Scientist: The target is a bacterial DUF433 domain-containing protein: MTIKWVKSDPLVMNGEPFVYGTRLTVRRLLELRASGYDVQRLMGEMPELRVVGIARAYEFAKENREHYADFFEASGELKGPGLTPAEAALV

The starting nanobody, numbered sequentially along its chain, is: QVQLQESGGGLVQSGGSLRLSCAASRNISILNSMGWYRQAPGNQRELVASIINNGRTYYVDSVKGRFTISRDIAENTVYLQMNSLNPEDTAVYYCKGKRFYGDSTDAYWGKGTQVTVSS

Predicted complex (target, then binder):
């Protein structure tokens, strides 16, 4: 069974996409990232997050730019720190 | 399946205004986000403005203060009011909608409407 790490449900958080197994929306993760949170800090402060969940949330944002447009640089990259190569290898 | 159809494009003088409309075939309240993109010849399609289901809006810097996105749920329509147009705004303008459901996303595009701004 393949786990889909980003879910949307009209009964959950007003339909905002969220990370499976958590109450954290993709938008909240993007807000924290833009404020300077790297993956290590996210997982340390929110132990329900897994690196794969964070990675999938960031990819979901890249696939849905019009929904998350404020979180992108002019270059097309998401604001703030992404995954390091070591973290990406764990996904 | 949602069909989107743009209207309101045309030829306008520099400094003029146009209002684009994007009519949806179904209730737009099921769309989590809607946006306007534009594409000039030889360029990639770029996001110009968007509005999401909680009413938050976004504008690319080059149109801030001149363009306004809005929606009318009762009319199933999203608008782009374009004021103080200049020749650099010349492009085909496309409406896009996104729906999130479960672990799926659906994207819907209009066919585009031409906006030409003359000096």
């Amino acid at each position: 069974m393949t786990i889909k790490w980003v879910k949307s449900d009209p009964l959950v958080m007003n339909g905002e996409p969220f990370v499976y197994g958590t109450r954290l929306t993709v938008r909240r993760l993007l807000e924290l990232r833009a404020s300077g949170y790297d993956v290590q800090r996210l997982m340390g402060e929110m132990p329900e997050l897994r690196v794969v969940g964070i990675a999938r949330a960031y990819e979901f944002a890249k696939e849905n730019r019009e929904h998350y447009a404020d979180f992108f640089e002019a270059s097309g990259e998401l604001k703030g720190p992404g995954l390091t190569p070591a973290e990406a290898a764990l996904v | 399946q949602v069909q989107l159809q743009e209207s309101g494009g045309g030829l306008v003088q520099s400094g003029g205004s146009l209002r684009l409309s994007c009519a949806a075939s179904r209730n737009i309240s099921i769309l989590n986000s809607m946006g306007w993109y534009r594409q000039a010849p030889g360029n990639q399609r770029e996001l110009v403005a968007s509005i999401i289901n909680n009413g938050r809006t976004y504008y690319v810097d080059s149109v801030k203060g001149r363009f306004t996105i809005s929606r009318d749920i009762a009319e199933n329509t999203v608008y782009l009011q374009m004021n103080s147009l200049n020749p650099e705004d010349t492009a085909v303008y496309y409406c896009k909608g996104k729906r999130f459901y479960g672990d799926s996303t659906d994207a819907y595009w209009g066919k585009g409407t031409q906006v030409t701004v003359s000096s």

How does it sit?

Colleague: Its framework and all three CDRs gather around the target's helical E66 and H67, while CDR3 also reaches the target's F60 and loop residues K4, S8 and P17. Every structure and outcome here is a model's prediction, plausible but unverified by experiment.

Scientist: The first trial is I30→S, at a CDR1 residue with no steady target contact. True or false: binding changes very little.

Colleague: False; predicted binding deteriorates sharply, and the model cannot place the binder reliably. Contacts don't explain this, though isoleucine may support the loop's shape.

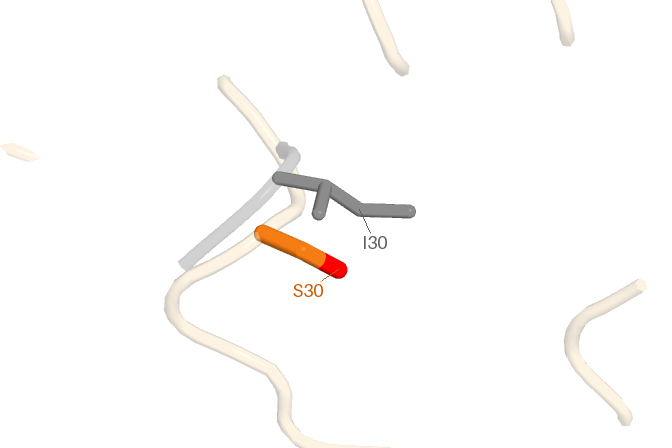
Binder mutation I30→S, with no target residue near enough to draw; close-ups show old side chains gray, new ones orange and target residues blue. Here and below, any dashes link polar atoms that lie close in one sampled model; the text counts only contacts that most of the models share.

Scientist: Next is S50→K/K96→N. CDR2's S50 hydrogen-bonds to target E66's backbone, and CDR3's K96 salt-bridges its side chain. True or false: this binds less well than the best design so far.

Colleague: True, it is predicted to bind far less well, with no dependable pose. A long lysine may crowd E66, but the mutations' effects can't be separated.

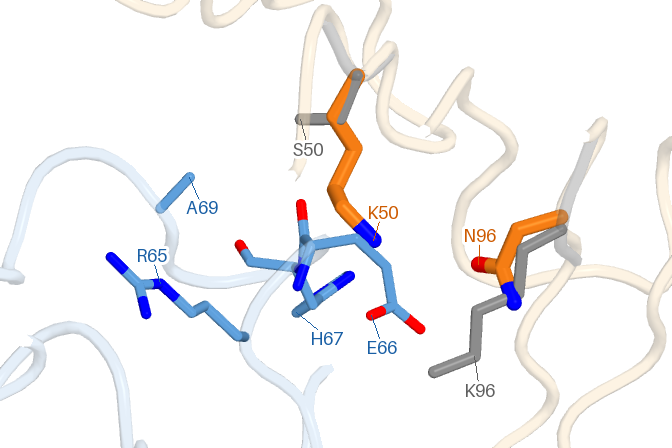
S50→K/K96→N laid onto the earlier pose, with target R65, E66, H67 and A69.

Scientist: CDR3's G102 makes a backbone hydrogen bond with target S8. Is G102→T a gain or a loss?

Colleague: A large predicted loss, leaving the pose uncertain. Branched threonine may not tolerate the backbone shape glycine adopts.

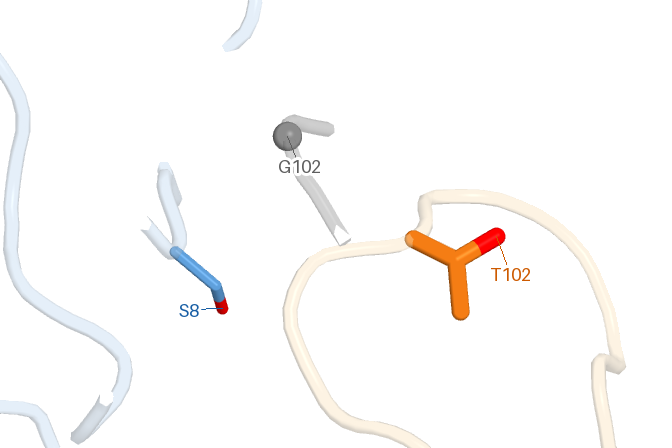
G102→T laid onto the earlier pose, with target S8.

Scientist: CDR1's N32 bonds to target H67 through backbone, and CDR2's I52 packs against that histidine. Would N32→Y/I52→L disrupt binding?

Colleague: Yes, severely, in the model, which settles on no convincing arrangement. Either the added ring or the shifted branch might spoil the fit around H67.

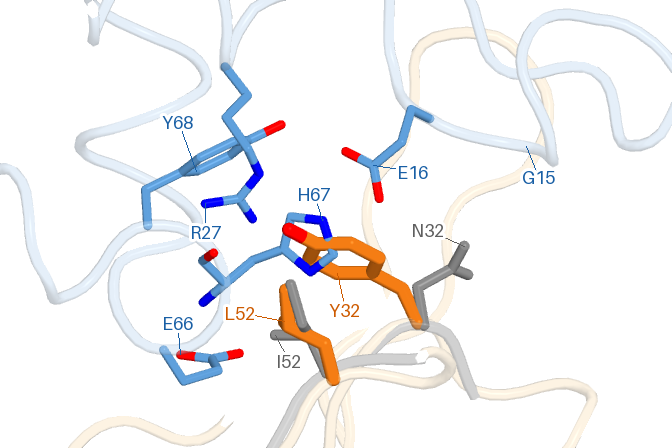
N32→Y/I52→L laid onto the earlier pose, with target residues including E66 and H67.

Scientist: CDR3's F100 nestles among target P17, F60, N64 and H67. Would I52→A/F100→E, which also changes H67's CDR2 neighbour, help engagement?

Colleague: No, it is expected to hinder it greatly. A52 touches target E66 and H67, but E100 finds no steady partner. The pose shifts, adding hydrogen bonds to E66 and H67 but losing target S8 and K4. A carboxylate probably suits that largely nonpolar patch poorly, though A52 may contribute.

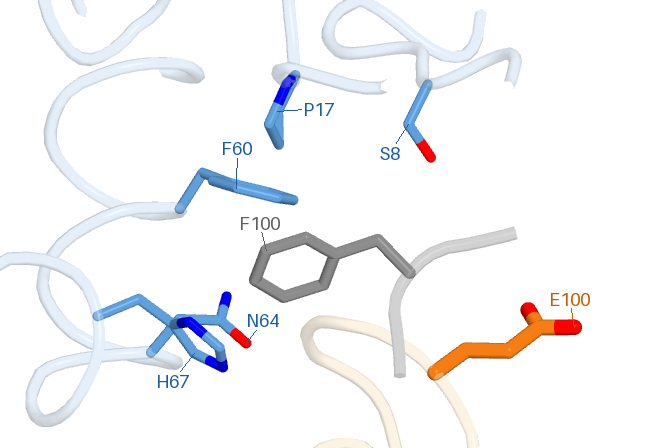
F100→E, with target S8, P17, F60, N64 and H67.

Scientist: CDR3's Y101 only grazes target S8. Is binding lower or higher after Y101→A?

Colleague: Much lower, by prediction. A101 brushes target K4, and the binder trades G102's backbone bond with target S8 for one from D103 to target V6. The tyrosine may help hold CDR3 in position.

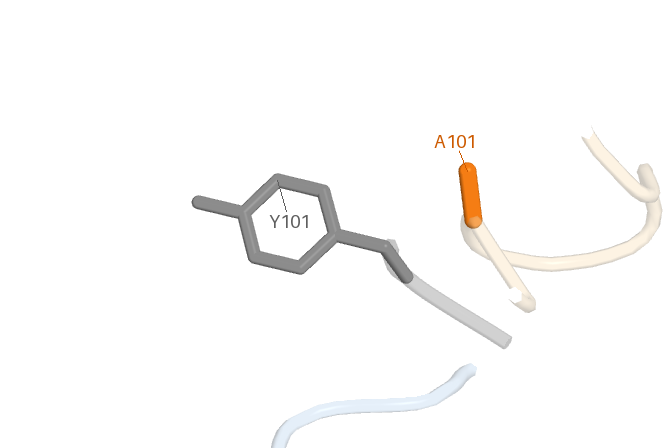
Y101→A, with no target residue near enough to draw.

Scientist: Binder K96 packs and pairs charges with target E66. True or false: K96→R changes binding very little.

Colleague: True, as modelled. Arginine keeps the positive charge and the salt bridge. The starting design remains the best so far.

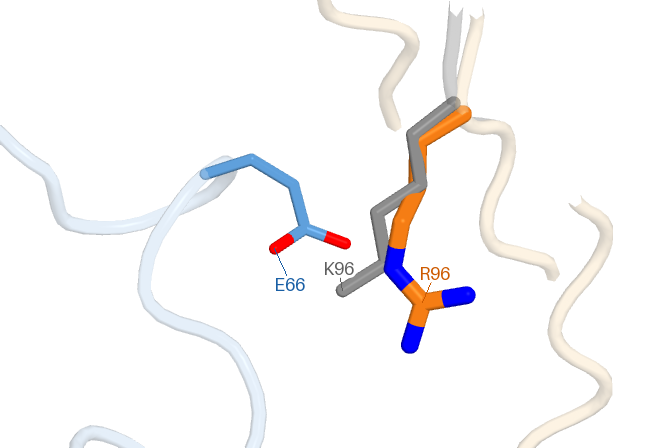
K96→R, with target E66.

Scientist: K96→L removes that charge beside E66. True or false: it binds less well than the best design so far.

Colleague: False; it is predicted to bind better, and the mutation is carried forward. Leucine still packs against E66, so the salt bridge appears dispensable. Perhaps a compact nonpolar side chain costs less to bury than a charged one.

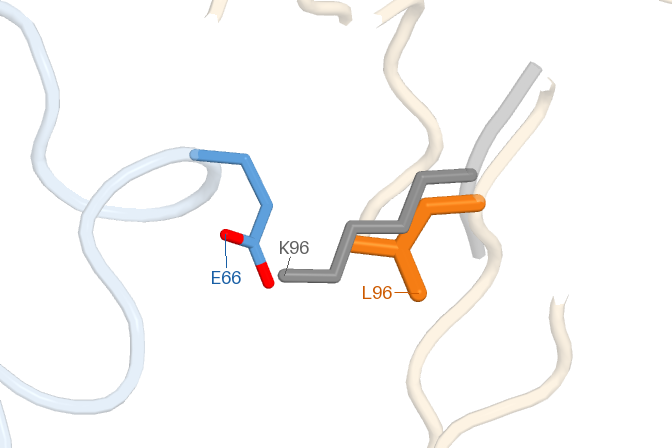
K96→L, with target E66.

Scientist: In that design, CDR3's D103 touches target K4 and salt-bridges target K7. Is D103→W a gain or a loss?

Colleague: A predicted gain, and it is kept. Tryptophan lies across target K4, W5, V6, K7 and Y20, although binder Y101 loses contact with target P10. The broad ring, packing on aromatics and lysine stems, probably outweighs an exposed salt bridge.

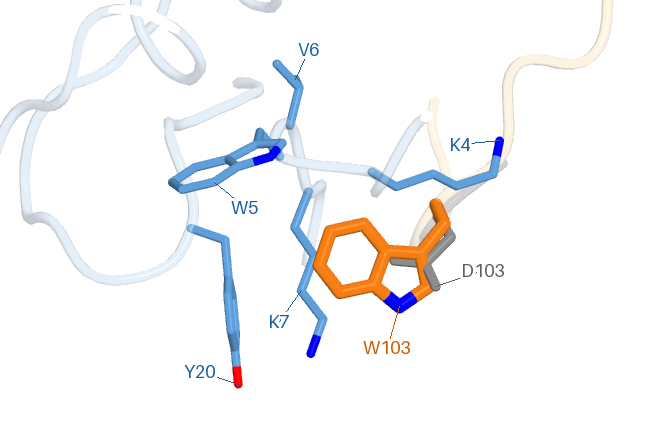
D103→W, with target K4, W5, V6, K7 and Y20.

Scientist: CDR2's Y58 rests on target A69 and D70, and binder F100 occupies the patch by target F60. Would Y58→L/F100→L disrupt binding?

Colleague: Yes, predicted binding falls steeply, with no trustworthy pose. Leucine stays hydrophobic but may not cover what a flat ring does; which replacement matters is unresolved.

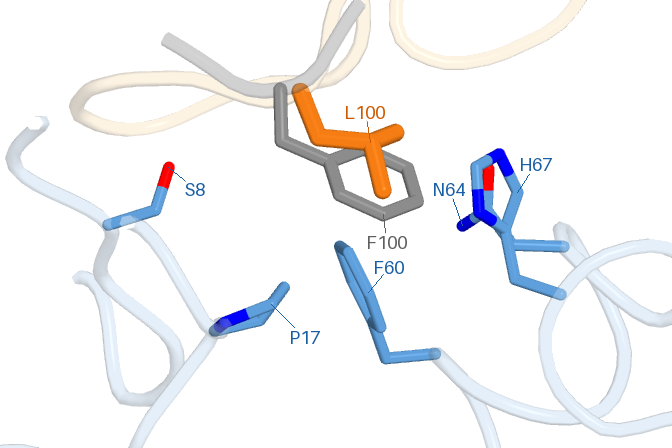
F100→L, with target S8, P17, F60, N64 and H67.

Scientist: Binder L96 touches target E66, and binder Y101 skims target S8. Would L96→W/Y101→L help engagement?

Colleague: No, the model expects it to hinder. W96 still meets E66, L101 reaches target P10, and binder N32 bonds to target G15's backbone. But binder S50 and K98 stop packing on E66, and framework L47 leaves target R65. Tryptophan may be too bulky here, or losing tyrosine may unsettle CDR3.

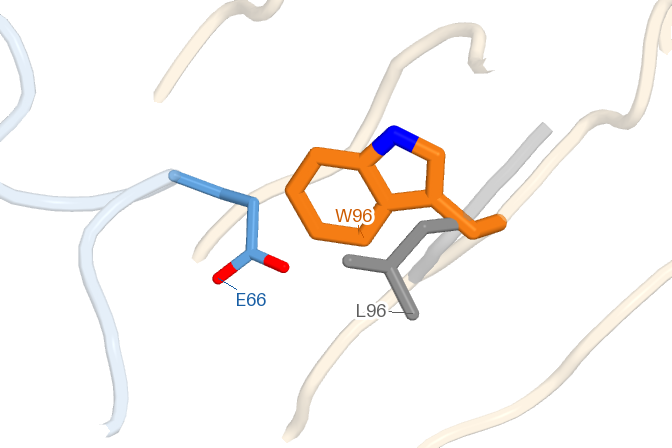
L96→W, with target E66.

Scientist: CDR2's R56 lies near the target's like-charged R27. CDR3's K98 hydrogen-bonds to target N64 and E63's backbone, and salt-bridges E66. Is binding lower or higher after R56→K/K98→R?

Colleague: Neither; the prediction is essentially the same, so neither mutation is kept. K56 pairs with target D70, and binder S33 gains a bond to E66. R98 preserves lysine's bonds, suggesting either long, positive side chain serves.

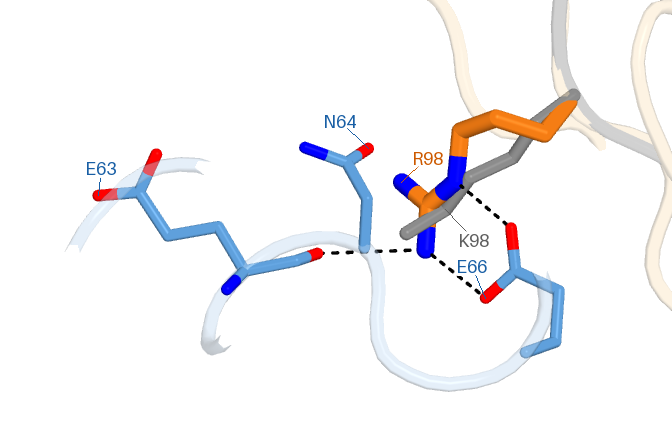
K98→R, with target E63, N64 and E66.

Scientist: CDR3's S104 and D106 have no steady target contacts. True or false: S104→G/D106→N changes binding very little.

Colleague: False; predicted binding improves, and both are carried forward. G104 forms a backbone hydrogen bond with target V6, while N106 has no steady partner. Binder S33 and Y58 gain bonds to target H67 and R65, respectively, as binder Y37, L47 and S50 give up contacts with E66. Glycine may let the backbones meet, but removing aspartate's charge could also matter.

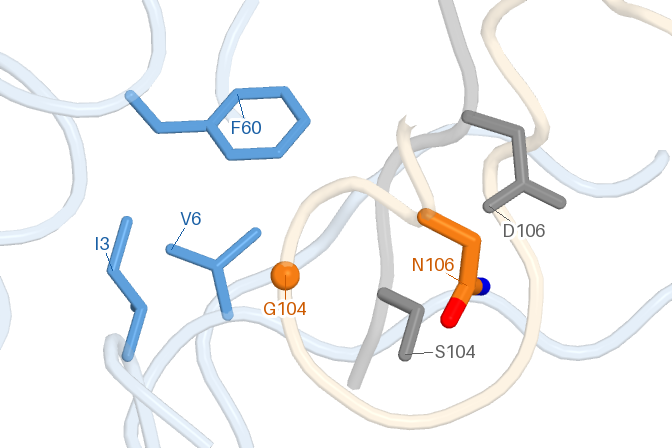
S104→G/D106→N, with target I3, V6 and F60.

Scientist: Binder R56 now salt-bridges target D70. True or false: with R56→T, it binds less well than the best design so far.

Colleague: False; it is predicted to bind about as well, and R56 stays. Threonine makes no lasting contact, so that bridge seemingly adds little.

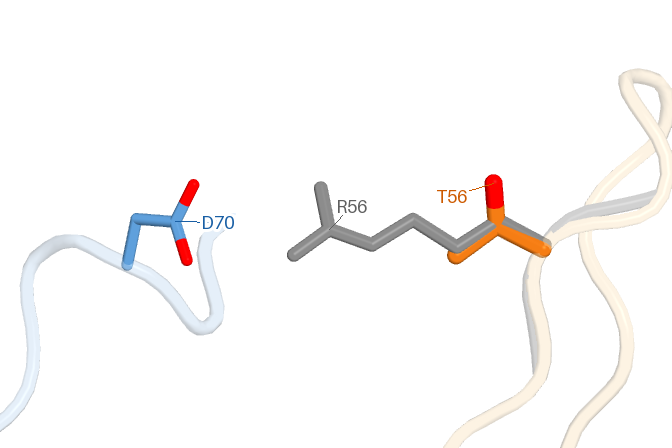
R56→T, with target D70.

Scientist: Binder Y58 hydrogen-bonds to target R65 and packs against R65, E66 and A69. Is Y58→F a gain or a loss?

Colleague: A wash, in the model, so tyrosine stays. Phenylalanine keeps the packing without the bond, suggesting the hydroxyl is expendable.

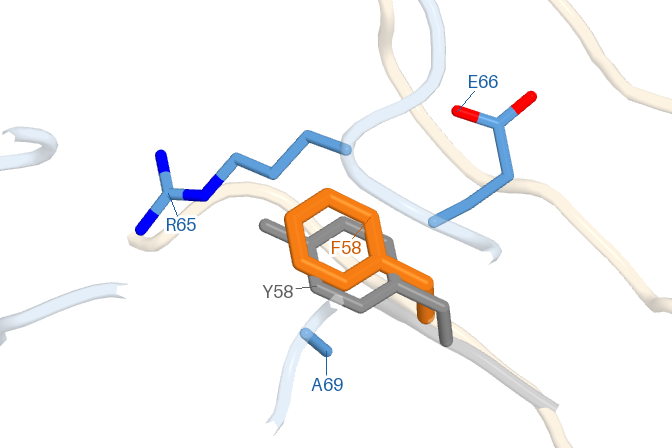
Y58→F, with target R65, E66 and A69.

Scientist: Binder G102 still pairs with target S8's backbone. Would G102→Y disrupt binding?

Colleague: Yes, heavily, by prediction. Y102 keeps that bond and touches target K7, but binder W103 loses target K4 and W5, and binder Y101 loses target P10. As with threonine, a side chain here probably distorts the loop.

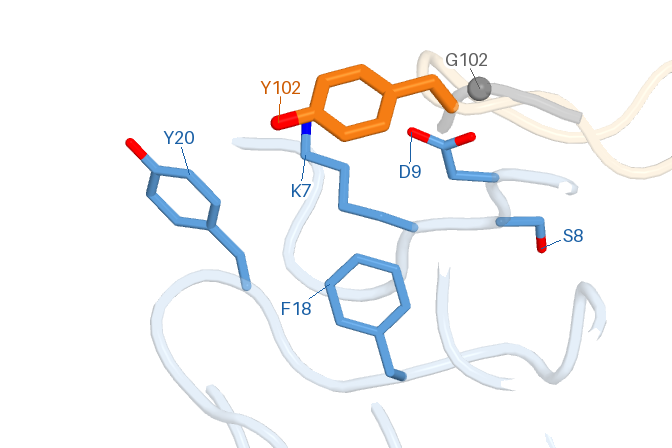
G102→Y, with target K7, S8, D9, F18 and Y20.

Scientist: Which design is best overall?

Colleague: K96→L/D103→W/S104→G/D106→N, with a confidently modelled interface and far better predicted binding than the start: QVQLQESGGGLVQSGGSLRLSCAASRNISILNSMGWYRQAPGNQRELVASIINNGRTYYVDSVKGRFTISRDIAENTVYLQMNSLNPEDTAVYYCLGKRFYGWGTNAYWGKGTQVTVSS

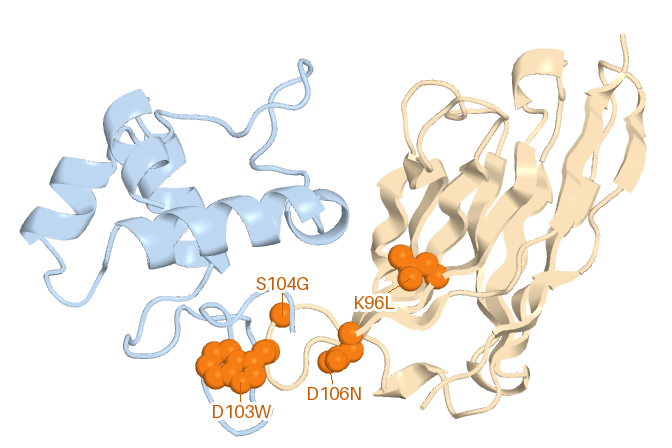
The final complex, target pale blue and binder pale orange, with side chains that differ from the start as orange spheres.

Scientist: What does this target want from a binder?

Colleague: The predictions favor a CDR3 that follows the target's K4–S8 stretch, with glycine at binder 102 and tryptophan at 103 for backbone pairing and broad packing. They also favor G104 and N106, tested only together. Leucine at 96 beats lysine or arginine, while 98 takes either positive residue against target E63, N64 and E66.

They support keeping binder F100 against target P17, F60, N64 and H67, I52 against H67, a small residue at 50 and an aromatic at 58, though these were lost only in paired mutations. Position 56 is tolerant. Avoid adding a side chain at 102, or shrinking I30 and Y101, however little they touch the target. Overall, the predictions reward close packing and backbone fit more than salt bridges.